# A nanobody against 2-C-methyl-D-erythritol 4-phosphate cytidylyltransferase

A loop tyrosine, with a phenylalanine and an aspartate just before it, marked this site on 2-C-methyl-D-erythritol 4-phosphate cytidylyltransferase from Verrucomicrobiota. The binder was a 113-residue nanobody. All structures and binding effects here were predicted by computation, and none was measured.

Target sequence: MKTTAILLCAGSGNRMRGRVSDKILAEVQGRPVFAYSLEAFKATRKIHHYVVVYRDEPQREMLEEIFGGISKKPVSWVRGGEERQISVLNALEGTPEDTDTVLIHDCARPLVTVGALKSVLKAAEEDKSAVLAHRVVDTIKEVLDIHQIRQAKLTNLERSKLWAMETPQGFSFKLILGAYRKLLEENIQVTDDTAAVIHFDYPVTVVENFSPNPKITLPEDLALIEFLLEQRKAQTSQ

Starting nanobody: DVQLQASGGGSVQAGGSLRLSCVASQNISNFDVVGWYRQVPGSQRERVALILEDVINYAGSVEGRFTISRDNAKNSIYLQMNNLKPEDSAVYYCRARGSGDYWGQGTQVTVSS

A model of the two together, with the target as the first chain:
Amino acid sequence: MKTTAILLCAGSGNRMRGRVSDKILAEVQGRPVFAYSLEAFKATRKIHHYVVVYRDEPQREMLEEIFGGISKKPVSWVRGGEERQISVLNALEGTPEDTDTVLIHDCARPLVTVGALKSVLKAAEEDKSAVLAHRVVDTIKEVLDIHQIRQAKLTNLERSKLWAMETPQGFSFKLILGAYRKLLEENIQVTDDTAAVIHFDYPVTVVENFSPNPKITLPEDLALIEFLLEQRKAQTSQ
Amino acid sequence: DVQLQASGGGSVQAGGSLRLSCVASQNISNFDVVGWYRQVPGSQRERVALILEDVINYAGSVEGRFTISRDNAKNSIYLQMNNLKPEDSAVYYCRARGSGDYWGQGTQVTVSS
């Protein structure tokens, strides 16, 4: 089984707007955010090839330096697109053809655990489509008209059926590449990789994550990541 | 438009085998998804097996007993059903999806204990 890891680093960071120039390169406890994800993938000892999706050449140069300090595995560098969907497609097109399984991960999630990575990989090898997720804790409602939140009409949702999607997301390479190519042909937009296979009625194995795995989205999230890393160190020390 | 003709259903004792066939009026290599679904009266149609980009999925209840295959030269989709159980009794529908989403007329499978 040959596994390629697709590491998505190309997000613009628009919601960080001026407070952090690049959330993937920002340092937490003296290490770039990217390094945390890469170390977790390396620690699985299951990755044969990396595809790193970068935003621009200055970012790529810095990511290459960080990568070279952590891993000696083969790596391909792929420029991202305007949307995550295009970045993933570009990565899949640049993935070695002899790849059996891909793991697709947002590098803005530095707290992914080795255990979660291994569990998603195993599920993807067995079931061909798997996602890391957690149960929704808050009550979620659907707003009927996205442009009218004052006195809005809401739809109740059954919380026990709701799951929040995380990364990594794992797939048979042939499956996910084929799905993304067909979505492009049909001009269909998706927001995560499971939606690509779900569009074709292919099922997804949900792997429950019990560890915090937040995505860095706002500047405040860097402080949250630092706190959670300190909490993790205290637990592993005893 | 695209027509799918399902056949091969019938009655069989538990433990028996059947082979379902589905012949398409157009080249099945033009379809992104081919598969078999089944429906018990009063229930929603459920996935039994499908192929997307040569990657096969089986419902857990049939895995190891059923085998889906396709023959592009004969424009046919097959479902080999072995070790049949009474709970496999249903109408079986083939499906082909590409630019459109097409279904066969169904073929009844009845498994007696």

Numbering is sequential along each chain, with no antibody scheme. The tyrosine, target Y202, lay against the nanobody's CDR2. Target F200 met all three CDRs, D201 paired with binder Y37 and R95, and a nearby target helix presented K174, L175, G178, K182 and E186.

## The helix and the loop aspartate

The first step, E53A in CDR2, came out ahead of the starting design in the prediction and became the running best. The glutamate had rested against target G178 and formed a salt bridge with K182, whereas alanine only grazed K174, L175 and G178. Binder D54 also lost its salt bridge to target K174. The contacts did not explain the gain, though fitting a long, charged side chain against the helix may have been costly.

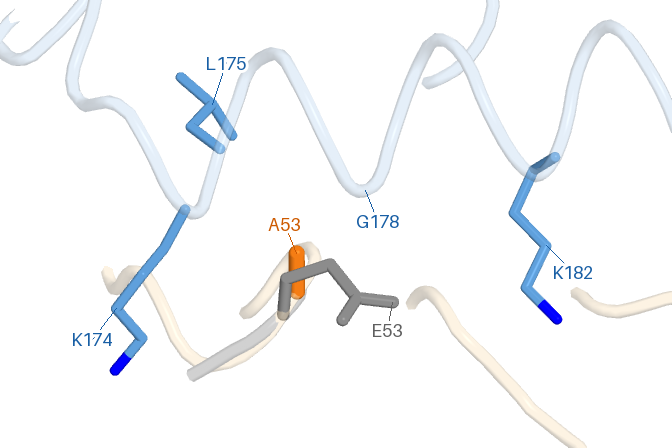
E53A, with the old side chain in gray, the new one in orange, and target K174, L175, G178 and K182 in blue. These views use one predicted model apiece and draw its polar contacts as dashes; the description keeps to bonds found in a majority of the models.

R95Q in CDR3 gave a poorer predicted binder and was dropped. Arginine had formed a salt bridge with target D201, while the shorter, neutral glutamine found no lasting partner. Losing that charge pair was a plausible cause in this design.

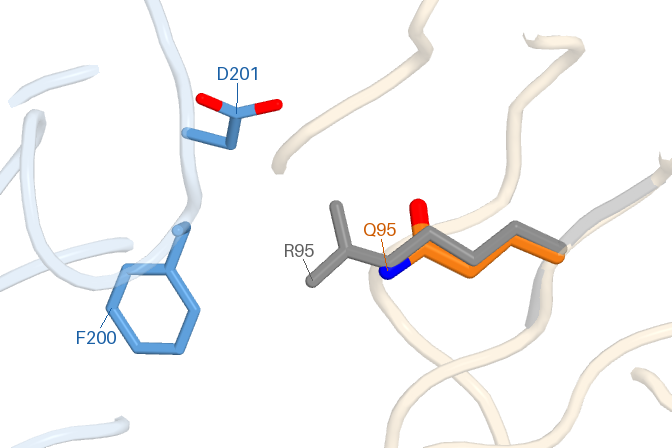
R95Q beside target F200 and D201.

D32V in CDR1 was predicted to be beneficial and joined E53A in the running best. Valine gave up the aspartate's salt bridge to target K182 but still lay against the lysine, which gained a backbone hydrogen bond with binder G98. A small nonpolar group may have suited the lysine's hydrocarbon stem.

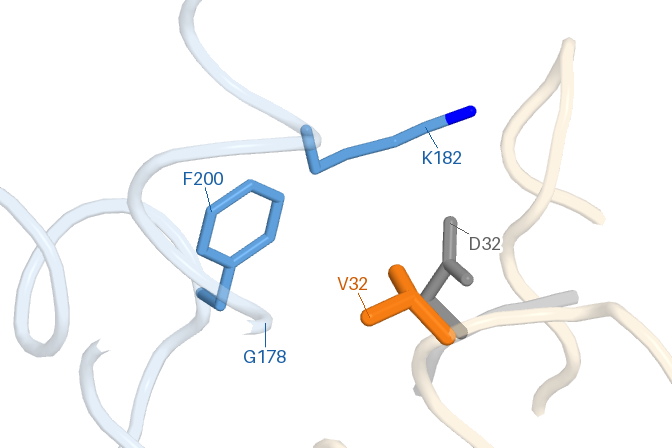
D32V with target G178, K182 and F200.

## Around the aromatic rings

L50F in CDR2 fell far behind in the prediction. Leucine had touched target Y202, and the larger ring reached D201 and P203 as well. Despite some new contacts elsewhere, the hydrogen bonds from binder Y37 to target D201 and from binder G98 to target K182 disappeared, suggesting that the bulk unsettled the fit.

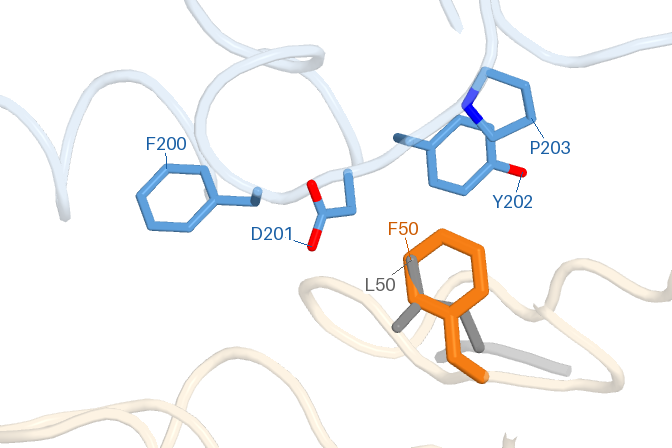
L50F with target F200, D201, Y202 and P203.

Pairing L50H with G98Y in CDR3 was expected to hurt greatly. The old residues had supplied packing against target Y202 and the backbone bond to K182. The edited nanobody could not be placed reliably, so there were no new contacts to read, and neither edit could be blamed alone.

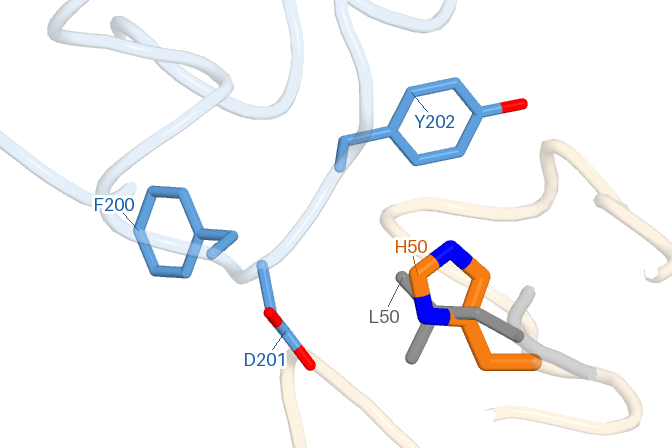
L50H near target F200, D201 and Y202.

L52I in CDR2 made a much poorer predicted binder. Both isomers contacted target L175, F200 and Y202, but with isoleucine, Y202 lost its packing against binder L50 and its backbone hydrogen bond with binder I56. Branching closer to the main chain probably shifted CDR2 against the tyrosine.

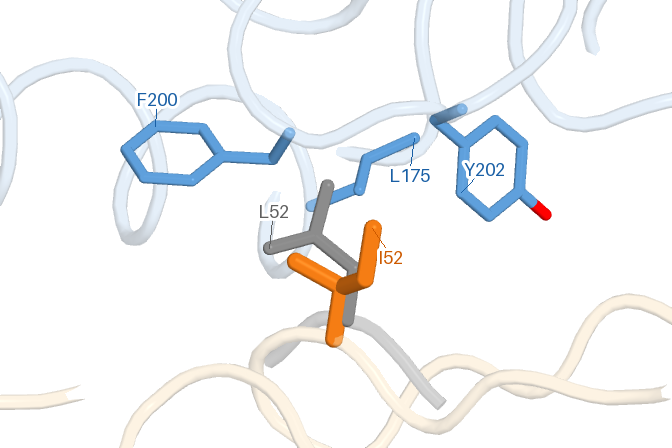
L52I among target L175, F200 and Y202.

N57K, further along CDR2, was predicted to be strongly deleterious. Lysine lay against target Y202 and P203 as asparagine had, and binder V32 and R97 even gained contacts. The contacts offered no explanation for the loss.

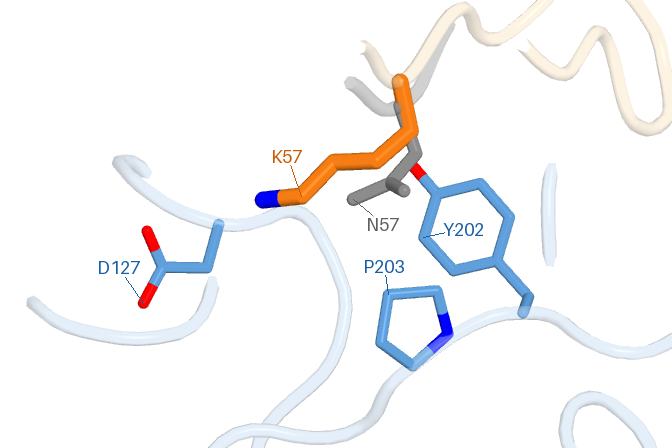
N57K with target D127, Y202 and P203.

V33Y in CDR1 came out behind in the prediction. Tyrosine kept valine's contact with target F200, but binder R97 lost its salt bridge to target E186 while gaining a hydrogen bond to the H199 backbone. The ring may have nudged CDR3 into a less favorable position.

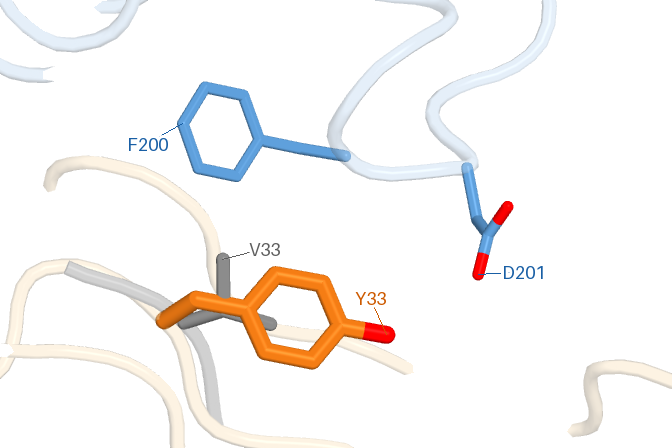
V33Y beside target F200 and D201.

## Where CDR2 met the helix

With the running best still carrying only E53A and D32V, V55F in CDR2 was expected to hurt badly. Valine had nestled among target K128, S172, L175 and Y202, and with phenylalanine no dependable arrangement of the complex emerged. The niche was probably too tight for a ring.

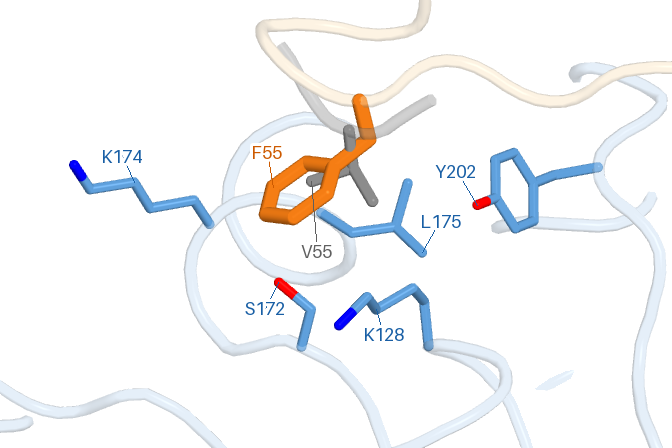
V55F among target K128, S172, K174, L175 and Y202.

A53G gave a far poorer predicted binder, so alanine stayed. It had only brushed target K174, L175 and G178, yet removing its methyl group left the nanobody's placement uncertain. Such light contact hardly explained the effect, and glycine may instead have made CDR2 too flexible.

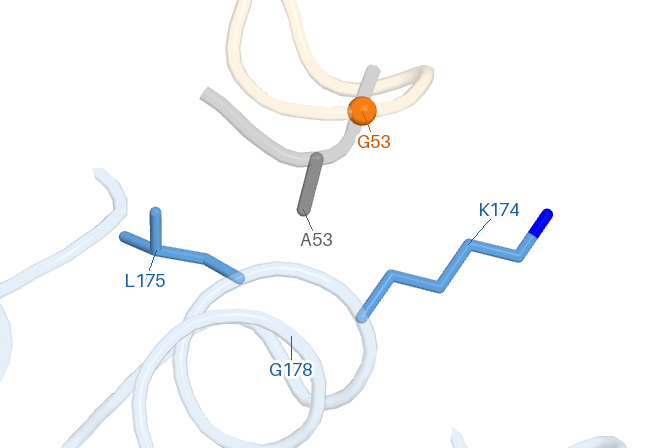
A53G facing target K174, L175 and G178.

Together, V55Q and N57V landed far behind in the prediction. Glutamine kept valine's contacts with target L175 and Y202 but lost K128 and S172. The new V57 still met Y202 and P203, and framework R47 gained a salt bridge to target D201. A polar side chain may have filled the valine's niche poorly, although this step did not separate the edits.

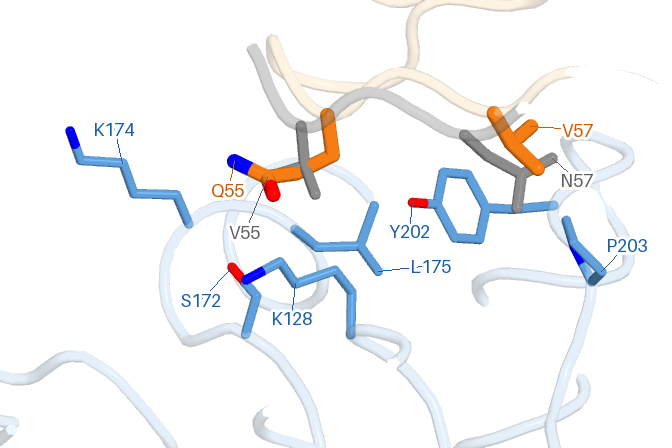
V55Q and N57V with target K128, S172, L175, Y202 and P203.

V55L alone was predicted to be highly deleterious. In place of valine's fit between target K128, S172, L175 and Y202, there was no trustworthy model of the complex. Since leucine is also nonpolar and only one carbon larger, size and shape seemed to matter closely here.

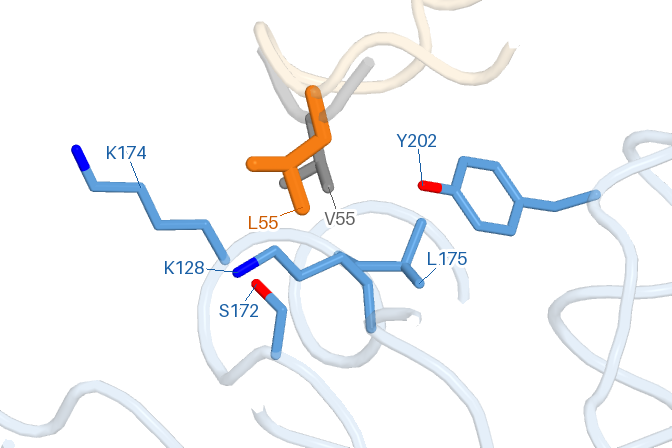
V55L among target K128, S172, K174, L175 and Y202.

## The rim of the aromatic patch and CDR3

V33R with R95P was predicted to be neutral, leaving the running best unchanged. Arginine took over valine's contact with target F200, which binder V32 now reached too, while binder G98 lost its bond to target K182. Proline made no stable contact, but R95 had by then only skimmed target F200 and D201. That may have made it easier to replace than before, or the edits may have offset each other.

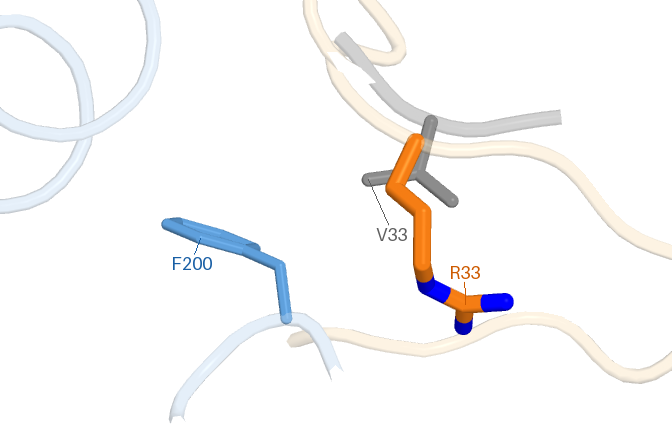
V33R against target F200.

N57Q with G98L came out about level in the prediction and was not kept. Glutamine preserved the contacts with target Y202 and P203, and leucine the backbone bond to K182. Binder R47 gained a salt bridge to target D201, and binder R95 a hydrogen bond to the F200 backbone. Retaining an amide at position 57 may have made that edit tolerable.

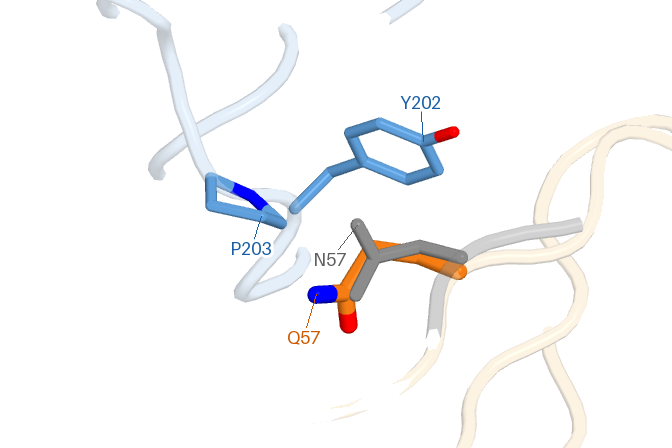
N57Q beside target Y202 and P203.

N57L produced a much poorer predicted binder. Leucine still rested on target Y202 and P203, and binder R47 and R97 gained contacts, but the backbone bonds from binder I56 to Y202 and from binder G98 to K182 were lost. Alongside the lysine and glutamine results, this suggested a preference for a neutral amide.

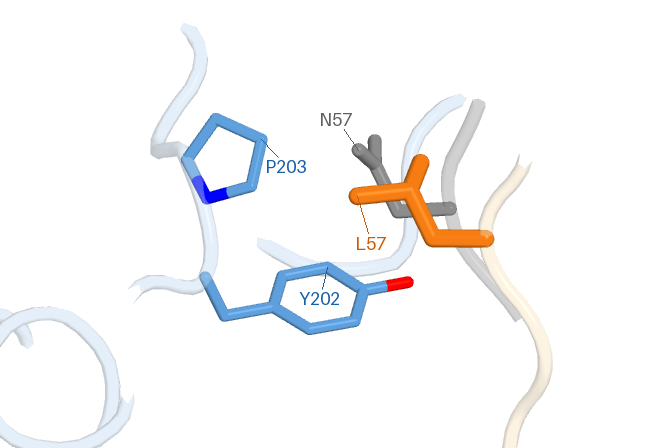
N57L beside target Y202 and P203.

V33P combined with G98E came out ahead in the prediction, and both were carried forward. Proline kept valine's contact with target F200, glutamate kept the backbone bond to K182, and binder R95 gained a hydrogen bond to the F200 backbone. Proline may have stiffened CDR1, and an acid may have suited the nearby lysine, although no salt bridge appeared. Neither edit could be credited alone.

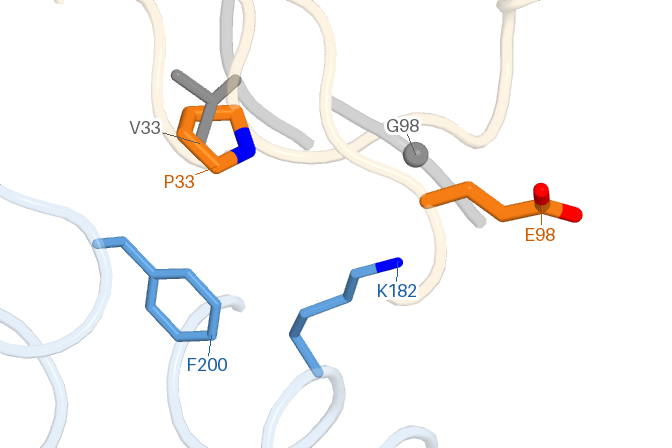
G98E and V33P with target K182 and F200.

## The whole interface

The best design overall carried D32V, V33P, E53A and G98E. It was a far better predicted binder than the starting nanobody, with a confidently modelled interface.

Final nanobody: DVQLQASGGGSVQAGGSLRLSCVASQNISNFVPVGWYRQVPGSQRERVALILADVINYAGSVEGRFTISRDNAKNSIYLQMNNLKPEDSAVYYCRARESGDYWGQGTQVTVSS

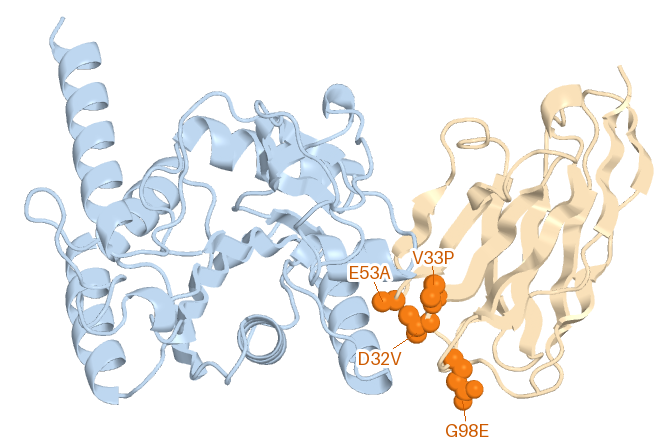
The whole final complex, with the target in pale blue, the binder in pale orange and the side chains that differ from the start as orange spheres.

The predictions favored a closely fitted CDR2 around target Y202 and L175: leucines at binder positions 50 and 52, valine at 55, a neutral amide at 57, and the I56 backbone bond intact. Around this core, binder Y37 and R47 held target D201, R95 bonded to the F200 backbone, and R97 reached E186, H199 and F200. Of those binder residues only R95 was edited, and arginine remained the safer choice.

Along the target helix, the predictions preferred alanine at binder position 53 and valine at 32 to the original acids, despite their salt bridges to K182. Proline at 33 and glutamate at 98 were favored as a pair. The changes to avoid were extra bulk or altered branching in the CDR2 core, glycine at 53, lysine or leucine at 57, and tyrosine at 33, even where they added contacts.